# Designing a minibinder against dTDP-4-dehydrorhamnose 3,5-epimerase

This site on bacterial dTDP-4-dehydrorhamnose 3,5-epimerase mixes exposed leucines and aromatic rings with arginines and glutamates. A binder must cover the nonpolar surface while leaving the charged groups either paired or in water.

Target sequence: MNVEETTISGVYRIHPRVHVDGRGEFWRAFCREQLGLLGIGFDVCQSNVSVNQHRHTLRGFHYQRPPSAEQKILTVVTGSVEVAIVDVRGDSATCGRHEIFRFDDGDRSSLLVAAGCATGFLTLADQTIVHYQMSDFYQPDAYTGFRFDDPQVGVRWSAEPAVISERDLELGPFVVSEP

Starting minibinder, 76 residues: MTRKEFNALTPEEQDEYLSEEAKEELADQLANAAKFFKAKSKKNGGDGELSEEDEKNMKKLRKLIPWDLTFGEELF

Modelled complex:
């Protein structure tokens, strides 16, 4: 796999080697050993899947606050998505900054998200399936987030959300995460 | 061949199992790893060179990647 840095520390784009034959495509989506040799520690604790039936479904922004150190790996299995990552870490030089990543249909790359970074996405196709690998367990008391349209963060989504949960609509403003 | 047996081979002996396409992929992945280590060094206030730990990890990657490109891909 090839690993590409982003503008946010601890956030990486991972490019697998994809094998193609008459059956379709095959690739290794995760290798703990290769990531570890690159100085990236990641132990999968839980894996999640979302099936997003409608285009312009929005989820986020979500993260787990300390003492949880939840990293994530997101892969678009099918469909298309726009992912925004927001640095929430109070001790980070890039605190409050965001970066937007586009994953078009057939993009086999994944996004590794540091602990203390919030994740949000907007689907760009119907029937978009996102797979997640989490490096910590879900902790209801640590699980938190902020509004997708928070003006302090200033993420400019390519479209208005057509589908969003009440829980995500009720999220508060962006607040810096203390270490 | 087991992974332990493959890892006991020299790099030259391991390369005998690689196709020309696999040798190109190996070179590409090692170049990416070196670039990644240098970029992290610069971001952390370093000189942008490989550390002794980076060199050690490059040697381990040099064994892991050829294994993956040969026997590790037999499940594909």
């Amino acid at each position: 796999m090839n690993v590409e840095e982003t503008t946010i520390s601890g956030v990486y784009r991972i490019h697998p080697r994809v094998h193609v034959d008459g059956r379709g495509e095959f690739w290794r989506a995760f290798c703990r050993e290769q990531l570890g040799l690159l100085g990236i520690g990641f132990d999968v604790c839980q894996s999640n899947v979302s099936v997003n039936q409608h285009r312009h479904t929005l989820r986020g922004f979500h993260y787990q606050r300390p003492p949880s150190a939840e990293q994530k790996i997101l892969t678009v299995v099918t469909g298309s998505v726009e992912v925004a990552i927001v640095d929430v870490r109070g001790d980070s030089a890039t605190c409050g900054r965001h970066e937007i990543f586009r994953f078009d249909d057939g993009d086999r790359s994944s996004l590794l998200v540091a602990a203390g970074c919030a994740t949000g996405f907007l689907t760009l196709a119907d029937q978009t399936i996102v797979h997640y690998q989490m490096s910590d367990f879900y902790q209801p008391d640590a699980y938190t987030g902020f509004r997708f349209d928070d003006p302090q963060v200033g993420v400019r989504w390519s479209a208005e959300p057509a589908v969003i949960s009440e829980r995500d609509l009720e999220l508060g403003p962006f607040v810096v995460s203390e270490p | 061949m087991t992974r332990k047996e493959f890892n006991a081979l020299t790099p030259e002996e391991q390369d005998e199992y690689l196709s020309e396409e696999a040798k190109e992929e190996l070179a590409d992945q090692l170049a990416n790893a070196a670039k990644f280590f240098k970029a992290k060094s610069k971001k952390n206030g370093g000189d942008g060179e490989l550390s002794e730990e980076d060199e050690k990890n490059m040697k381990k990657l040099r064994k892991l990647i050829p294994w993956d490109l040969t026997f590790g891909e037999e499940l594909f």

All structures and binding effects here are computed, and none is measured.

Initially, binder helix 3 lies against the target's N-terminal residues and its Y12 and L38. Helix 4 runs from target L37 toward target R17, H19 and R28. Each variant is compared with the working design, the best so far, and its replacements are kept only if it improves on that design.

## L75→M

When L75→M is introduced, predicted binding is essentially unchanged. Both side chains, at the end of helix 4, only graze target F26, so exchanging one nonpolar group for another alters little. L75 stays.

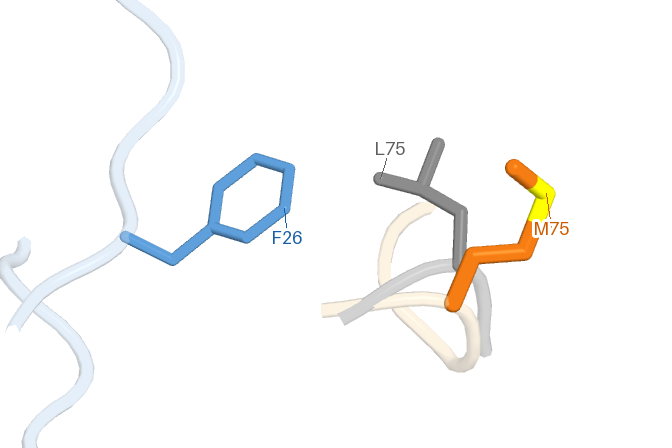
L75→M near target F26, with the old side chain gray, the new one orange and the target blue. Dashes in these pictures mark polar contacts in a single prediction; the text follows the consensus of the predictions, so the two can differ.

## K43→E

In the presence of K43→E, modelled binding appears enhanced. This helix 3 position gives up a salt bridge with target E5 and gains a hydrogen bond to target S9. The new bond may help, but the carboxylate also lies near the like-charged E5, so the contacts do not fully explain the gain. E43 joins the working design.

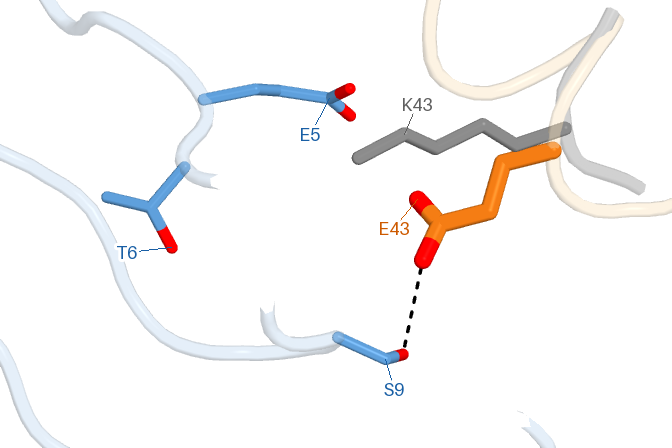
K43→E with target E5, T6 and S9.

## G72→E

Calculations indicate that G72→E is neutral toward complex formation. In helix 4, glycine's backbone hydrogen bond to target R28 gives way to a salt bridge, and the glutamate packs against and hydrogen-bonds to target H19. Binder F76 also reaches target V20 and D21. The cost of stripping water from a carboxylate may offset these additions. G72 stays.

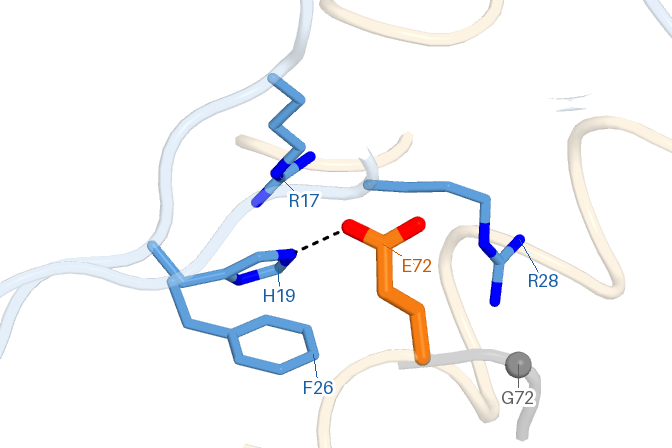
G72→E with target H19 and R28, the old binder laid onto the new pose.

## K60→I and F76→E

Introducing K60→I and F76→E is predicted to lower binding sharply. Position 60, in helix 4, rests on target L37 either way. Terminal residue 76 keeps its backbone hydrogen bond to target R23 but loses its packing against target H19, F26 and R28, while binder E25 leaves target R17. Putting a charge beside those rings is a plausible cause, although neither replacement is tested alone. Both are dropped.

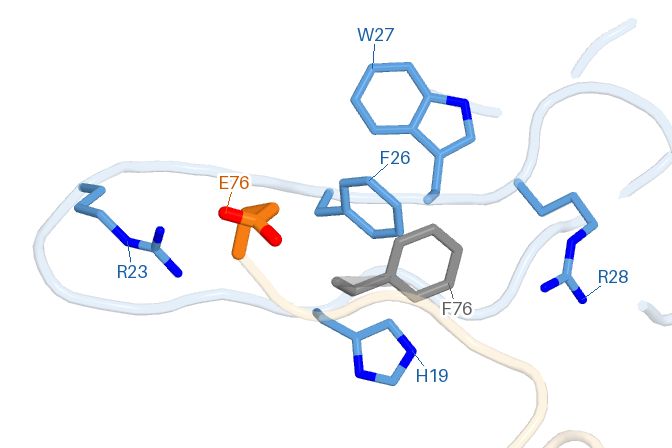
F76→E with target H19, R23, F26 and R28.

## K40→Q

When K40→Q enters the working design, predicted binding improves. The helix 3 lysine only skims target E5, Y12 and G39, whereas glutamine hydrogen-bonds to E5 and Y12 and lies against the tyrosine ring. An amide can both donate and accept hydrogen bonds, which may suit these neighbors. Q40 is kept.

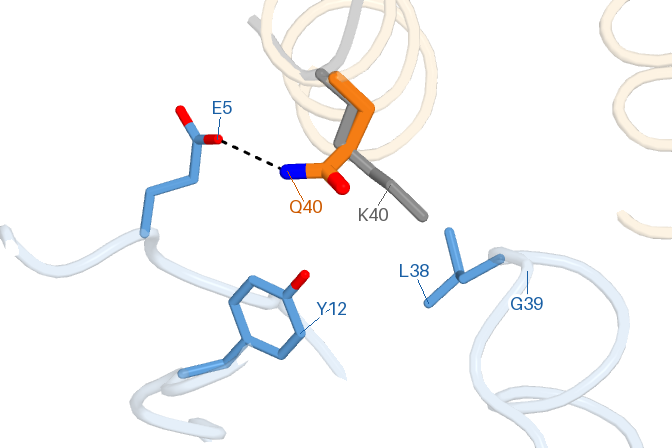
K40→Q with target E5, Y12, L38 and G39.

## E73→K

With E73→K present, computed binding appears diminished. The helix 4 glutamate forms a salt bridge with target R17, while lysine finds no lasting partner. Binder E21 takes up R17 instead, apparently without making up for the charge reversal. E73 stays.

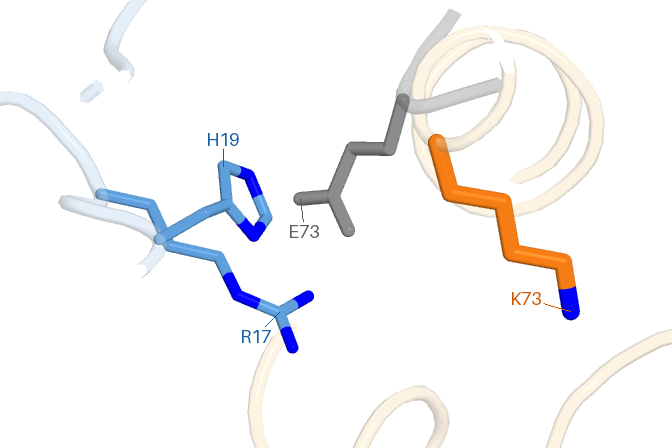
E73→K with target R17 and H19.

## G72→E in the Q40 background

Calculations again find G72→E neutral toward complex formation. Glutamate trades the backbone bond to target R28 for a salt bridge and engages target H19, while binder F76 reaches target V20 and D21. Added contacts need not bring a net gain, and G72 stays.

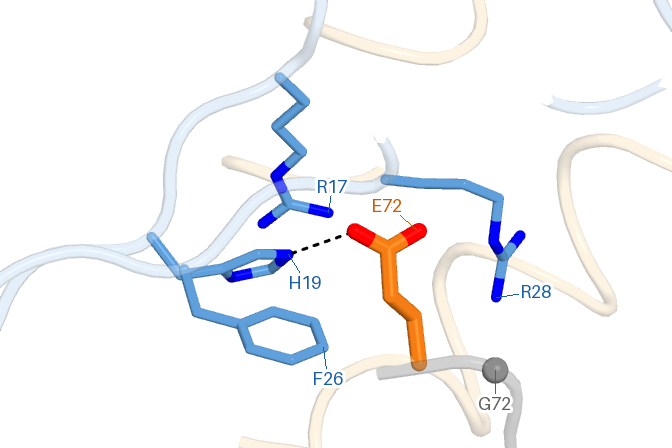
G72→E with target R17, H19, F26 and R28.

## F36→I and G72→E

Introducing F36→I with G72→E is expected to raise binding. In helix 3, isoleucine keeps phenylalanine's packing against target V3, E5, Y12 and L38, but not I40. Binder E72 again pairs with target R28 and hydrogen-bonds to target H19.

Other contacts shift too. Binder E21 forms a salt bridge with target R17 as binder E25 leaves it. Binder Q29 loses its bond to the target M1 backbone and packs against target N2, to which binder N32 now hydrogen-bonds. Since G72→E alone is neutral in this background, the gain seems to need I36, alone or in combination; the smaller side chain may let the helix settle differently. Both are kept.

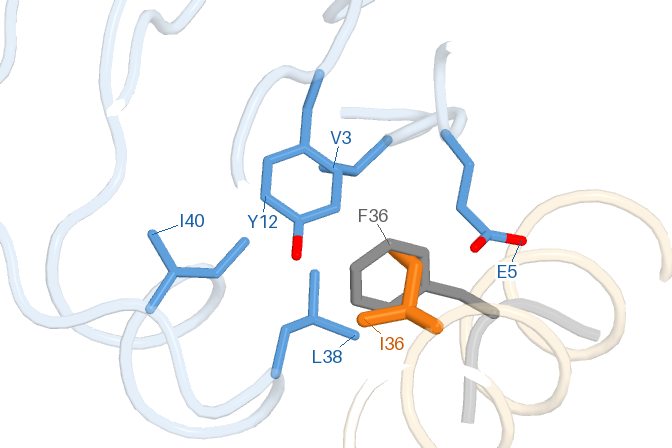
F36→I with target V3, E5, Y12, L38 and I40.

## E25→D

When E25→D is introduced, predicted binding hardly changes. The helix 3 glutamate brushes target N2, and the shorter aspartate brushes target N2 and R17. Neither engages firmly, and E25 stays.

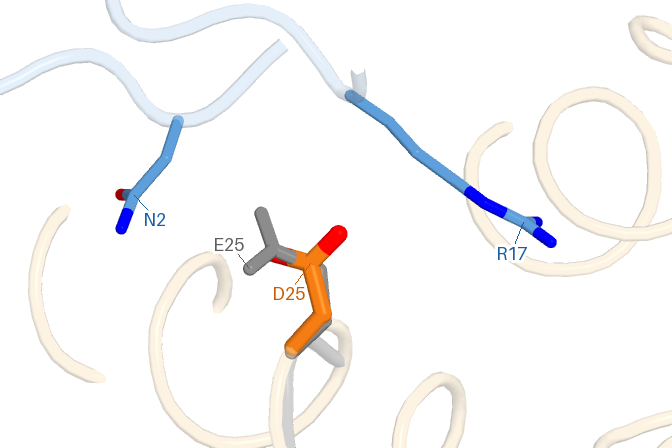
E25→D with target N2 and R17.

## L75→Q

In the presence of L75→Q, modelled binding appears unaffected. Glutamine preserves the packing that leucine now makes against target F26 and adds a hydrogen bond to target R28. Binder N57 bonds to the target L37 backbone, and binder F76 meets target E25. The new hydrogen bonds may merely replace bonds to water. L75 stays.

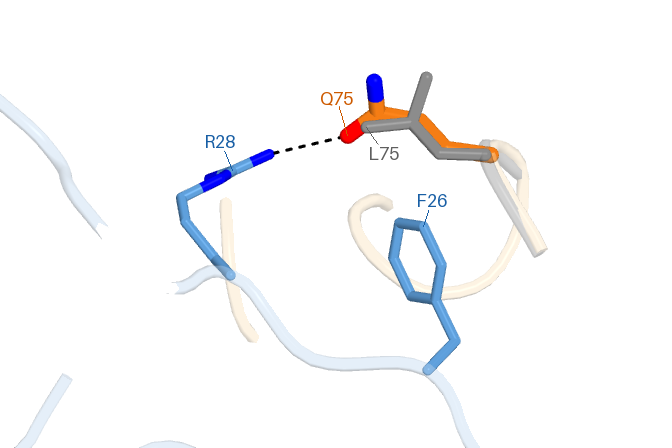
L75→Q with target F26 and R28.

## Q40→M and E72→N

Calculations indicate that Q40→M with E72→N disfavors complex formation. Binder Q40 by now hydrogen-bonds to the backbone of target L38; methionine lacks a donor and simply rests on target G39. Asparagine at 72 loses hold of target H19 and R28. Binder E73 gains a bond to H19, but binder E21, I36 and L75 lose contact with target R17, L38 and F26, respectively. Either replacement could be responsible, and neither is kept.

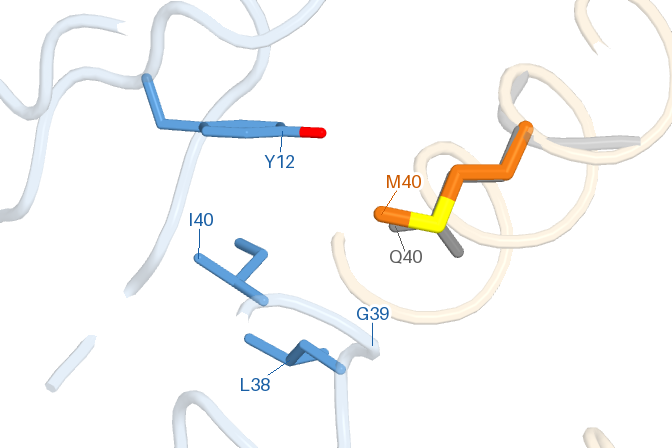
Q40→M with target Y12, L38, G39 and I40.

## I36→R and E43→A

Introducing I36→R and E43→A is predicted to lower binding greatly. Arginine retains packing against target V3 and Y12, forms a salt bridge with target E5 and bonds to the target L38 backbone. Alanine loses the bond to target S9, and binder F37 comes off target L37. Placing a charge in a largely nonpolar patch may cost more than its pairing repays, but that effect cannot be separated from the loss at 43. Both are dropped.

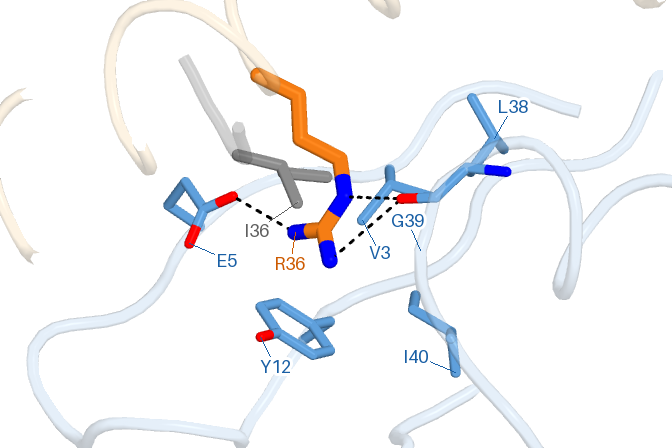
I36→R with target V3, E5, Y12 and L38.

## E25→D and F76→A

When E25→D and F76→A are introduced together, predicted binding improves. Aspartate still only grazes target N2 and R17. Alanine keeps the backbone bond to target R23 and packing against target F26, but gives up target H19, V20 and D21. Binder E72 also loses its salt bridge with target R28.

Because E25→D alone is neutral, F76→A probably contributes, perhaps jointly with it. The contacts do not explain the gain. Both are kept.

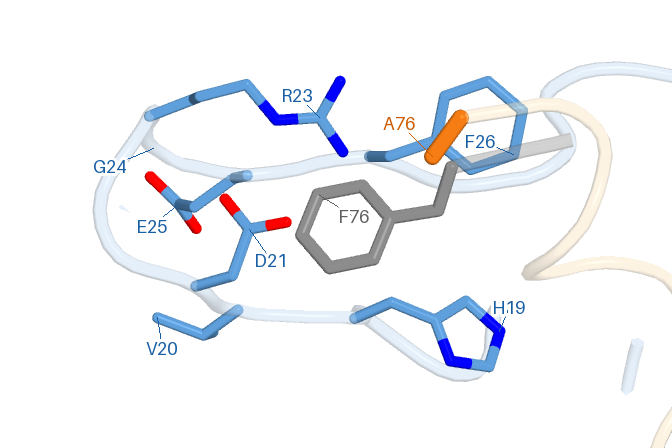
F76→A with target H19, V20, D21, R23 and F26.

## Q40→M and L75→W

With Q40→M and L75→W present, computed binding appears diminished. Methionine again exchanges the bond to the target L38 backbone for contact with target G39. Where leucine lies against target F26, bulky tryptophan only skims F26 and R23, and binder E73 comes off target H19. Both variants containing M40 fare worse, which suggests that the amide matters without isolating its effect. Neither replacement is kept.

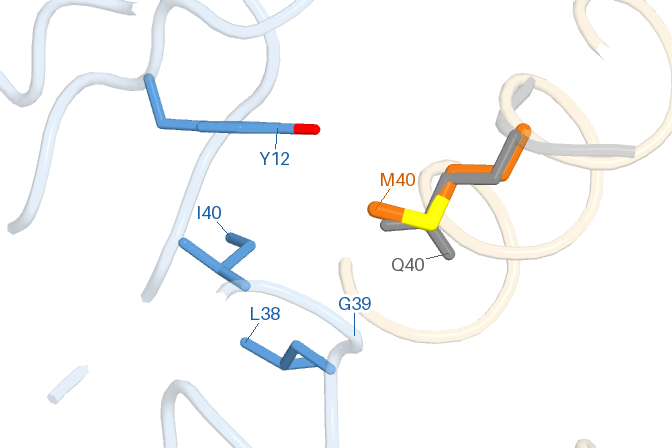
Q40→M beside target Y12, L38, G39 and I40.

## D25→Q and E72→R

Calculations indicate that D25→Q with E72→R disfavors the complex. Position 25 loses its faint contacts with target N2 and R17, and position 72 loses its hydrogen bond and packing with target H19. Binder L69 gains a backbone bond to R17. Repulsion from target R17 and R28 may keep the new arginine away, though the replacements are tested only together. Both are dropped.

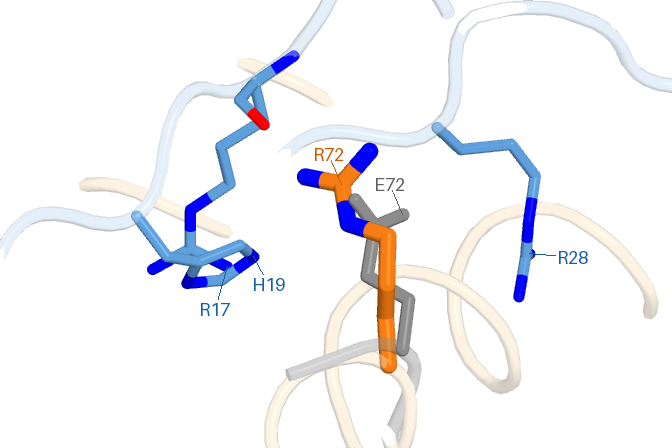
E72→R with target R17, H19 and R28.

## R3→W and E21→F

Introducing R3→W and E21→F is expected to lower binding severely. In the working design, R3 in helix 1 forms a salt bridge with target E33, and E21 in helix 3 forms one with target R17. Uncharged aromatic rings cannot make these bridges, which may explain the loss. The variant cannot be placed reliably on the target, so its contacts are unknown. Neither replacement is kept.

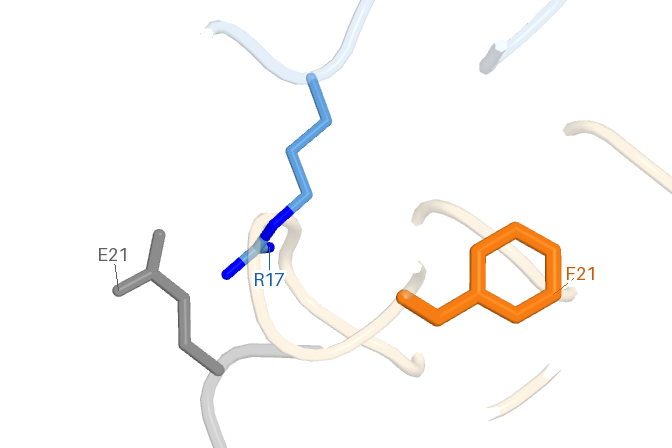
E21→F near target R17, the variant laid onto the earlier design's pose.

## The final design

The best design overall carries E25→D, F36→I, K40→Q, K43→E, G72→E and F76→A. Its predicted binding is far better than the starting design's, and its interface is modelled with confidence.

Final sequence: MTRKEFNALTPEEQDEYLSEEAKEDLADQLANAAKIFKAQSKENGGDGELSEEDEKNMKKLRKLIPWDLTFEEELA

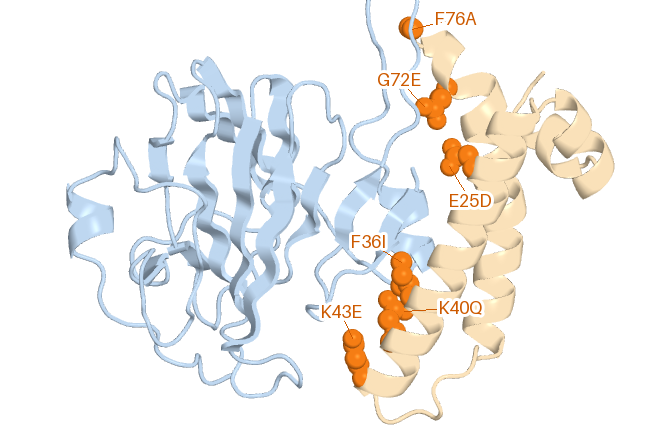
The final complex, with the target pale blue, the binder pale orange and the side chains that differ from the start as orange spheres.

## What this target wants from a binder

Along helix 3, the predictions favor a compact nonpolar side chain at 36 against target V3 and Y12, an amide at 40 near the target L38 backbone, and glutamate at 43 near target S9. Binder F37, N57, K60 and L61 cover target L37, though their individual contributions are untested.

Along helix 4, they favor acidic side chains: binder D68 pairs with target R28, while E72 and E73 meet target H19. The chain can end in a small alanine that keeps the backbone bond to target R23 and touches target F26. Position 25 accepts either acid, and position 75 tolerates leucine, methionine or glutamine.

The predictions disfavor lysine at 73. With less certainty, because the evidence comes from paired replacements, they also disfavor arginine at 36 or 72, methionine at 40, glutamate at 76, and aromatic rings in place of the salt-bridging binder residues R3 and E21.